# A minibinder along a strand of a DUF2513 protein

Let's begin with a methionine. It sits on a β-strand of our target, a DUF2513 domain-containing protein from Flavobacterium, and offers a flexible, nonpolar side chain to whatever lies alongside. Our binder is a 68-residue miniprotein. Every structure and binding outcome here is a prediction, with no experiment behind it.

Here is the target: MKIDIEVVKNYLIVFEEYDSPVISTYELFKKLGLNYQKNDDIKIVYHYLKILYDQDLIDIESNKADDRQTLGITFGHSGIVMLSSKHFRLTNEGHKTLEIMQQSKIWNFTKSQLGTIGVESIKQIPTIALALIKHQLSI

And here is the starting binder: DIVIVTIEEDYARAEYVVTVRDENGEPDLAVRRRVSKRAGDLDRSMARTIAAAVAEHRARLRRRRAQQ

Here is the predicted structure of the unmutated complex.
Amino acid sequence: MKIDIEVVKNYLIVFEEYDSPVISTYELFKKLGLNYQKNDDIKIVYHYLKILYDQDLIDIESNKADDRQTLGITFGHSGIVMLSSKHFRLTNEGHKTLEIMQQSKIWNFTKSQLGTIGVESIKQIPTIALALIKHQLSI
Amino acid sequence: DIVIVTIEEDYARAEYVVTVRDENGEPDLAVRRRVSKRAGDLDRSMARTIAAAVAEHRARLRRRRAQQ
Repeated sequence: MKIDIEVVKNYLIVFEEYDSPVISTYELFKKLGLNYQKNDDIKIVYHYLKILYDQDLIDIESNKADDRQTLGITFGHSGIVMLSSKHFRLTNEGHKTLEIMQQSKIWNFTKSQLGTIGVESIKQIPTIALALIKHQLSI
Repeated sequence: DIVIVTIEEDYARAEYVVTVRDENGEPDLAVRRRVSKRAGDLDRSMARTIAAAVAEHRARLRRRRAQQ
């Protein structure tokens, strides 16, 4: 699946706007307008949750290594899809990244510099934004 | 044939609810398990519960198809 950076932003907004620092899997589906009982919606949520977790933008509230690997969602053999509710939060990096994404001038410049959006491109958002800020302050 | 298994905590009853669903998300059966504080016991017990529930769901599908 391709990465849509505006979808990444929308996911981070859900975490920030939620009135608790921790959101459950099922509440996340609800806030996204997606159905946790539909395979296609489960695939979309897993794709973006995995990206956010791998980029250290969210964390999972669990001591179990399996939970950190699967994020509570498993696509098994024989067409079995397993989904269990877990709890997620924004990390400090997630907060910083969203703050940048919400400043329209900085965000528009950052998007223009990212080129092809991939997993590594998401980690560059704070660095690119800082480069813009340094450039604008250089008189 | 896609089978969707959802696992939900019922905090009021201290239980997990395991629901086996068809490819459209429609529930076929649900099994409740007591929440255990011992993580190892929970993992093995949950795996057995899921396997049994999926097996029963697939048996129900076979019976329905045989009746058509």

That methionine is target Met82. The binder lays its first strand beside it, with Val3, Val5 and Ile7 making backbone hydrogen bonds along target Gly79, Val81 and Leu83. Each trial makes replacements in the parent sequence, meaning the best design so far.

## Around Met82 and Asn39

Our first trial is Glu23Ala+Ile50Val. Binder Glu23, in a loop, has no lasting contact with the target, while Ile50, in the binder's helix, rests on target Met82. The variant is predicted to bind better, and becomes the parent sequence. Val50 still meets Met82, binder Ile7 joins it there, and binder Ile4 reaches target Ile42. Perhaps the smaller valine lets the strand settle, though we cannot separate the two replacements.

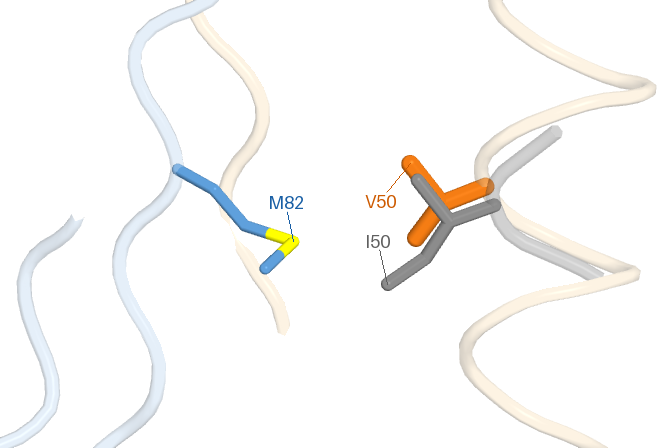
Ile50Val beside target Met82, with the old side chain gray, the new one orange and the target blue. The close-ups each come from a single predicted structure, whose polar contacts are dashed; the text counts only contacts that most of the models share.

Next comes Ile4Val+Arg58Met. Ile4, on the first strand, lies against target Lys38, Asn39 and Ile42, and Arg58, on the helix, hydrogen-bonds to the backbone of target Ser78. Judged against the parent sequence, the modelled hold is far looser. No reliable bound arrangement emerges. Valine offers less packing surface and methionine cannot donate that hydrogen bond, so either could be responsible.

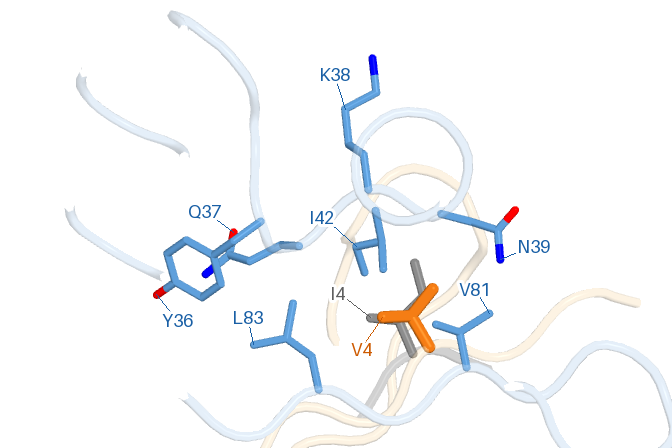
Ile4Val among target Lys38, Asn39, Ile42 and their neighbours.

## The paired strand and its flanks

In Arg21Phe+Gly25His+Val54Arg, we change a second-strand arginine lying on target Gln37, a loop glycine that grazes the same residue, and a helix valine against target Ile80. Together, these hurt predicted binding. Phe21 covers target Tyr36 and Gln37, His25 makes no lasting contact, and Arg54 stays on Ile80. Binder Ile2 gains target Gly79, but binder Ile4, Ile7 and Glu8 lose their respective contacts with target Asn39, Met82 and Tyr36. The added bulk may be nudging the first strand aside.

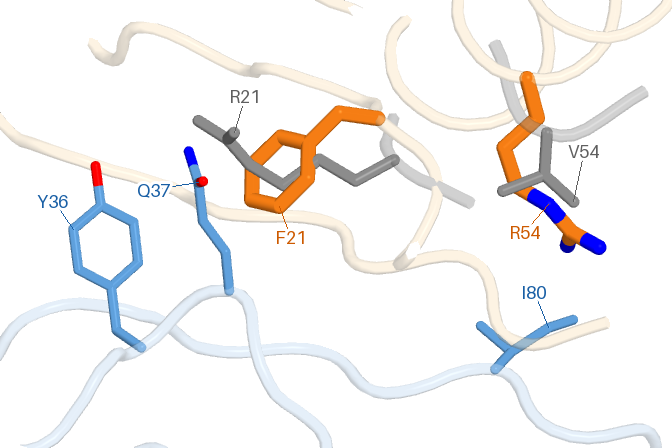
Arg21Phe and Val54Arg with target Tyr36, Gln37 and Ile80.

Now take Asp1Asn+Val5Ile. The binder's terminal Asp1 just brushes target Ser78 and Gly79, while Val5 pairs with the target strand and leans on Met82. We expect this variant to bind worse. The new residues keep the same contacts, so the contacts leave the loss unexplained.

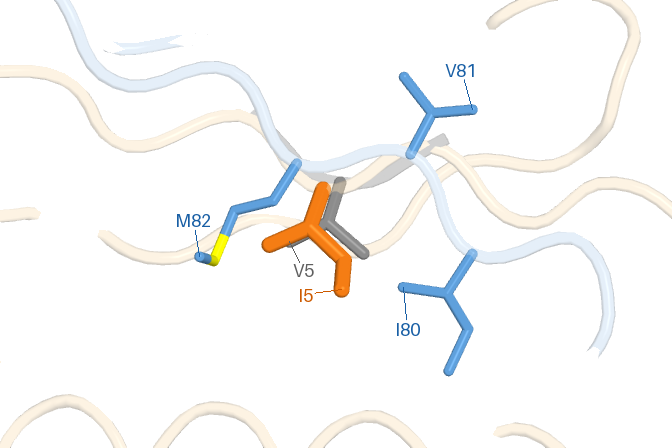
Val5Ile opposite target Ile80, Val81 and Met82.

What about Asn24Ala+Asp43Glu? Loop residue Asn24 grazes target Gln37, and Asp43, on the helix, forms a salt bridge with target Lys64. The computed hold is neither firmer nor looser, and the parent sequence stays. Neither new residue keeps a steady contact, which suggests that the salt bridge contributes little, as is common where water competes for the charges.

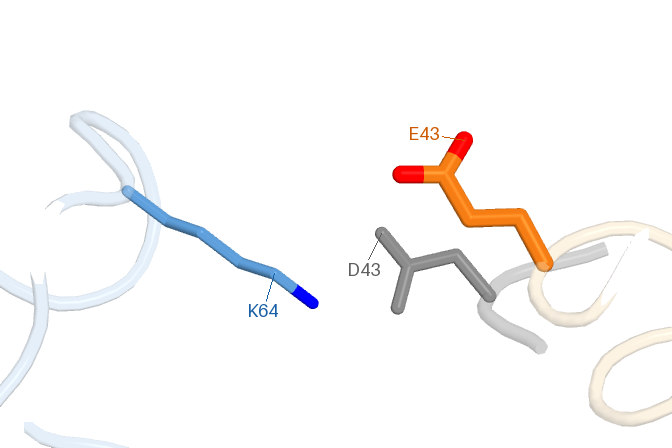
Asp43Glu with target Lys64.

Arg21Asn+Arg58Tyr replaces the binder arginines that meet target Gln37 and the backbone of target Ser78. In the prediction, this hurts binding. Asn21 stays against Gln37 and adds a hydrogen bond to it, but Tyr58 only skims Ser78. Losing the arginine's bond to the backbone plausibly outweighs that gain, although neither replacement is tested alone.

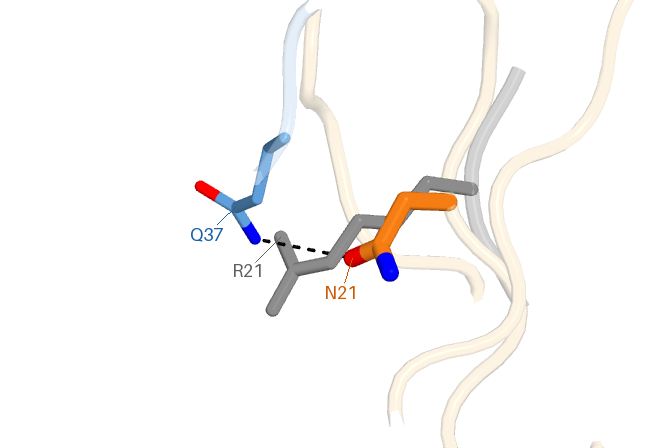
Arg21Asn beside target Gln37.

## From Asn39 to the tyrosines

The next trial is Ile4Thr+Glu8Lys+Arg58His. Ile4 sits against target Lys38, Asn39 and Ile42, and Arg58 bonds to target Ser78. Glu8, farther along the first strand, rests on target Tyr26 and hydrogen-bonds to target Tyr36. The variant is predicted to bind far worse, and cannot be placed with confidence. A more polar position 4, a reversed charge at 8 and a shorter reach at 58 could each contribute.

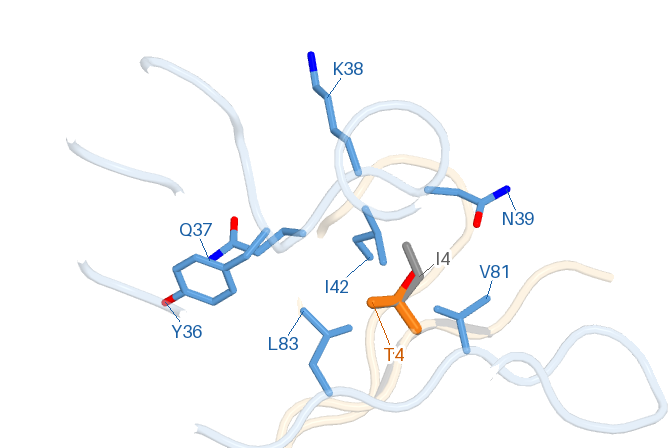
Ile4Thr, laid onto the parent's pose, among target Lys38, Asn39 and Ile42.

Consider Thr6Ile+Glu8Asp. Both old residues touch target Tyr36 from the first strand, and Glu8 also meets target Tyr26. Compared with the parent sequence, the expected hold is much looser. We have no trustworthy structure to inspect, but isoleucine may crowd Tyr36, or aspartate may be too short to reach it.

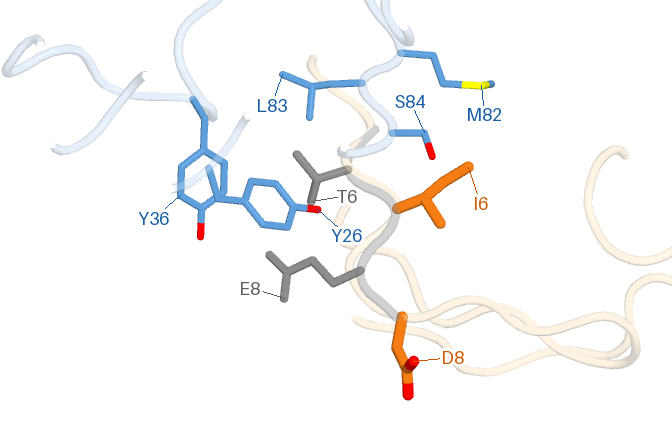
Thr6Ile and Glu8Asp with target Tyr26 and Tyr36.

Then we have Val3Leu+Ile7Val. Val3 pairs with target Gly79 and Val81. Ile7 bonds through its backbone to target Tyr26 and Leu83, and lies against Met82 and Ser84. These replacements neither help nor hurt computed binding, and are not kept. The backbone bonds survive, and Val7 adds one to target Ser85, but it and binder Val50 both leave Met82. Binder Ile4 trades target Lys38 for Val81. Strand pairing depends on the backbone, which may explain the tolerance.

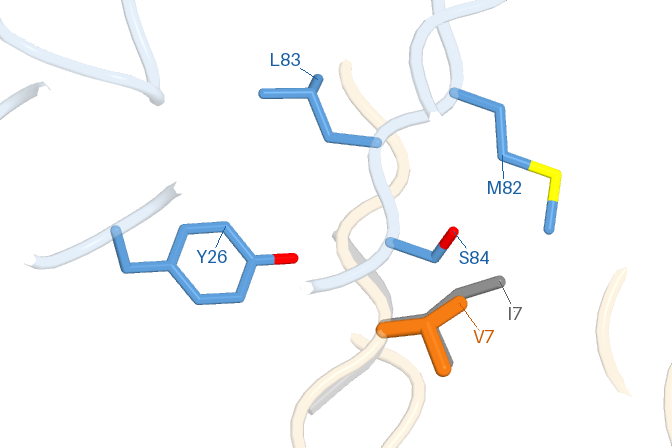
Ile7Val beside target Tyr26, Met82, Leu83 and Ser84.

Ile2Pro+Ala66Arg takes us to both ends of the binder. Ile2, just before the first strand, touches target Asn39, while Ala66, late in the helix, has no regular partner. The model has this variant binding worse. Pro2 still meets Asn39 and Arg66 finds no partner, but binder Ile7 loses target Met82. Proline's constrained backbone may disturb the strand that follows it.

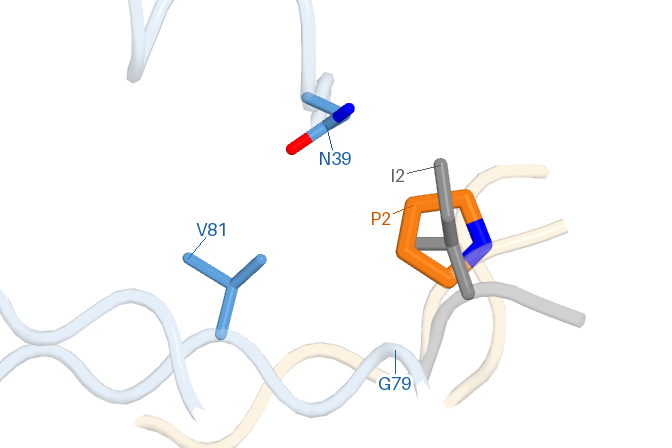
Ile2Pro with target Asn39, Gly79 and Val81.

Ile4Val+Asp43Glu combines replacements we have met separately, at the isoleucine against target Lys38, Asn39 and Ile42, and the aspartate paired with target Lys64. The predicted hold is far looser than that of the parent sequence. Val4 touches target Gln37 and Ile42 but loses Lys38 and Asn39, and binder Ile7 leaves target Met82. Glu43 lies near the like charge of target Asp66. Since Asp43Glu is tolerated alongside Asn24Ala, the shortened position 4 is the likelier cause, though repulsion may add to it.

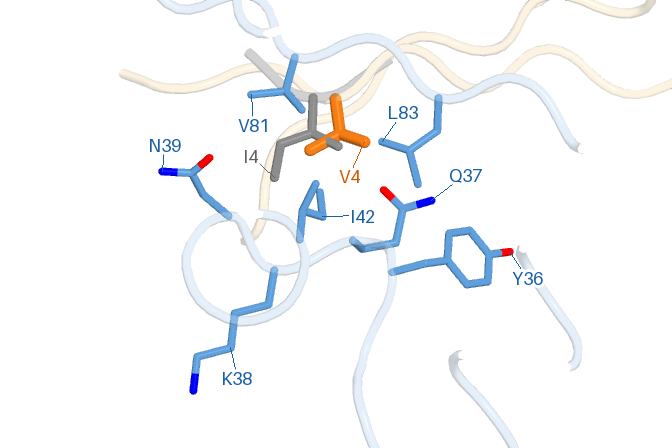
Ile4Val with target Gln37, Lys38, Asn39 and Ile42.

## Tyr26 and the Gln37 loop

Now for Glu8Gln+Val18Ile+Glu26Asn. Glu8 contacts target Tyr26 and Tyr36, whereas binder Val18, on the second strand, and binder Glu26, in a loop, make no lasting contact. The combination helps predicted binding and becomes the parent sequence. Gln8 stays on Tyr26 without the hydrogen bond to Tyr36. Binder Thr6 gains Tyr26, and binder Val50 leaves target Met82. Glutamine keeps glutamate's length without its charge, which may suit an aromatic neighbour, but the other replacements could matter too.

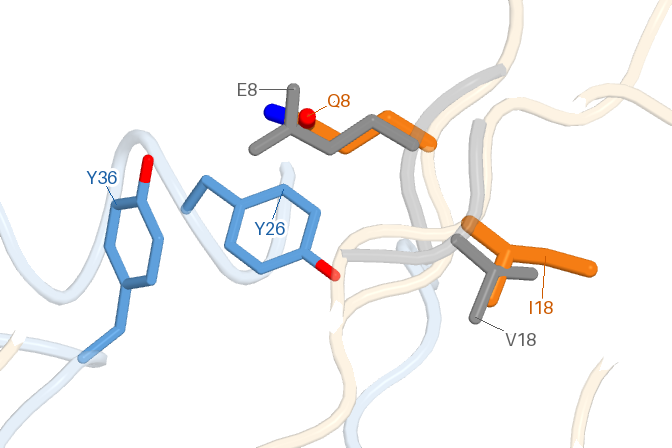
Glu8Gln and Val18Ile, shown with target Tyr26 and Tyr36.

From there we try Glu9Asp+Arg21Thr. Glu9, on the first strand, has no steady partner, and Arg21 lies on target Gln37. This variant is expected to bind better, so both replacements enter the parent sequence. Asp9 stays free and Thr21 only grazes Gln37. But look at the binder's loop: Ala23 and Gly25 now make backbone-to-backbone hydrogen bonds with target Asn39 and Gln37, respectively. Threonine, which favors strands, may help position that loop. Shortening alone is an uncertain explanation, since Arg21Asn brings no such bonds, and Asp9 may share the credit.

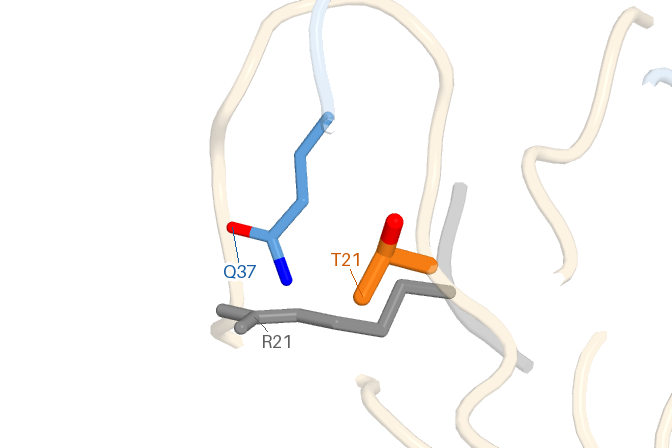
Arg21Thr beside target Gln37.

## The middle of the first strand

Ile4Phe+Val5His+Thr6Ile changes consecutive binder residues. Ile4 now nestles among target Gln37, Asn39, Ile42 and Val81. Val5 pairs with the target strand at Met82, and Thr6 meets target Tyr26, Tyr36 and Leu83. Against the parent sequence, the modelled hold is far looser, with no dependable placement. Larger side chains may overfill this stretch, and histidine puts a polar ring beside the methionine.

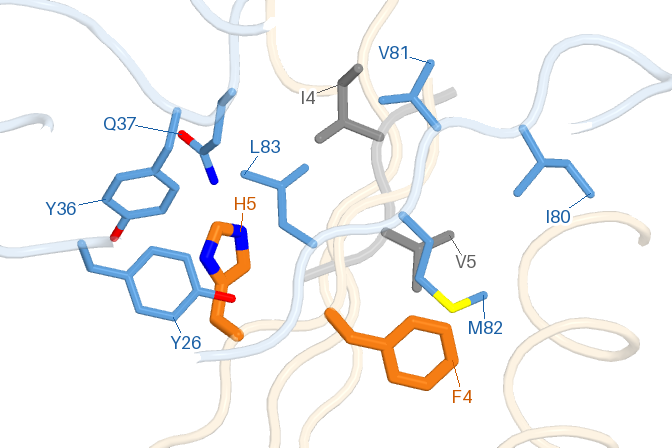
Ile4Phe and Val5His, laid onto the parent's pose, near target Gln37, Val81 and Met82.

Ile4Thr+Val5Leu+Ile7Val starts from those same contacts at positions 4 and 5, with Ile7 against target Met82 and Ser84 and backbone-bonded to Tyr26, Leu83 and Ser85. Computed binding suffers greatly, and again no convincing complex appears. Ile7Val is tolerated in an earlier trial, so suspicion falls on the smaller, polar Thr4 or on Leu5, which lacks valine's strand-favoring β-branch.

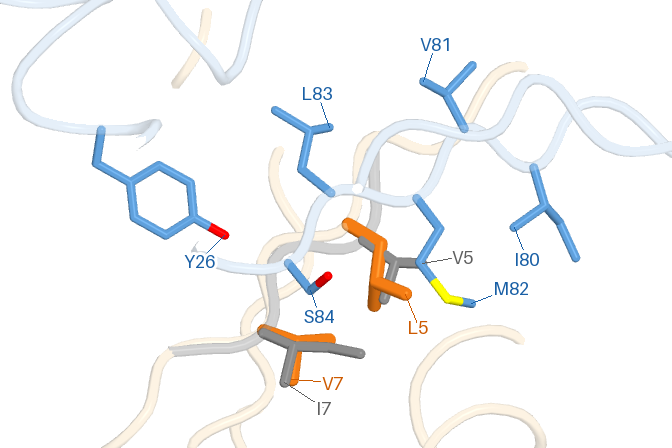
Ile7Val and Val5Leu, laid onto the parent's pose, along target Tyr26, Val81, Met82 and Ser84.

Take Ile4Val+Asp22Leu. Ile4 again lies among target Gln37, Asn39, Ile42 and Val81, and binder Asp22, in the loop, brushes Gln37. The variant is predicted to bind far worse, and its position on the target is unresolved. Leu22 could upset the loop, but the result matches the other Ile4Val trials, pointing to lost packing at position 4.

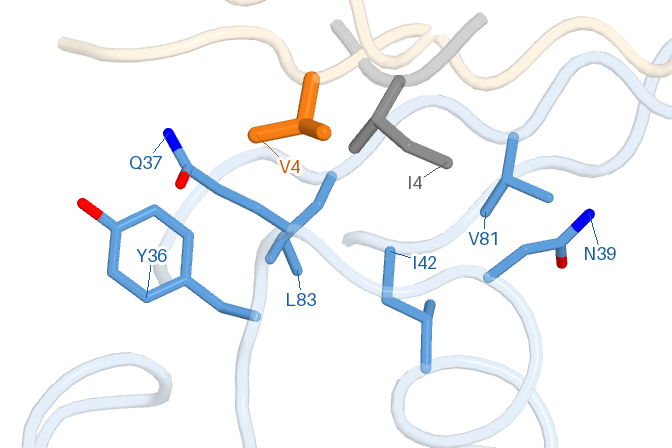
Ile4Val among target Gln37, Asn39, Ile42 and Val81.

## The interface as a whole

The best design carries Glu8Gln+Glu9Asp+Val18Ile+Arg21Thr+Glu23Ala+Glu26Asn+Ile50Val. It is predicted to bind far better than the start, with a confidently modelled interface.

Here is its sequence: DIVIVTIQDDYARAEYVITVTDANGNPDLAVRRRVSKRAGDLDRSMARTVAAAVAEHRARLRRRRAQQ

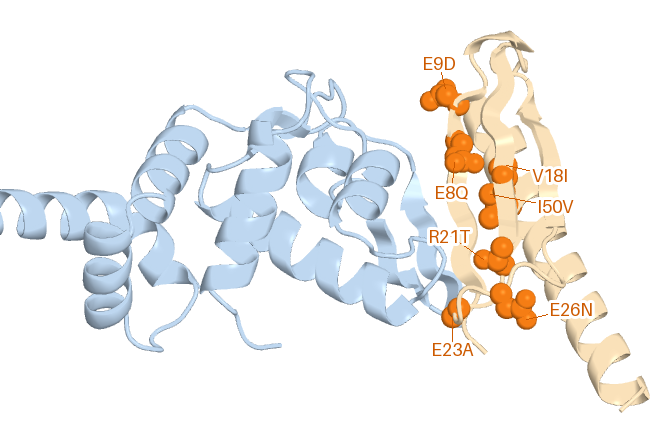
The whole final complex, with the target pale blue, the binder pale orange and side chains that differ from the start as orange spheres.

So what does this target want? The predictions favor a binder strand whose positions 3, 5 and 7 pair with the target backbone from Gly79 to Ser85. They favor valine at 5, against Met82, while 3 and 7 accept modest aliphatic changes. Above all they favor isoleucine at 4: every variant replacing it fares far worse, although none changes it alone.

Facing the target's tyrosines, the preference is for threonine at 6 and glutamine at 8. Around that core, the favored binder has isoleucine at 2, valine at 54 on target Ile80, arginine at 58 reaching target Ser78, and threonine at 21 before a loop whose backbone meets target Gln37 and Asn39. The salt bridge to target Lys64 looks dispensable. The predictions argue against proline just before the strand, extra bulk in its middle, and a shortened or positively charged side chain at position 8.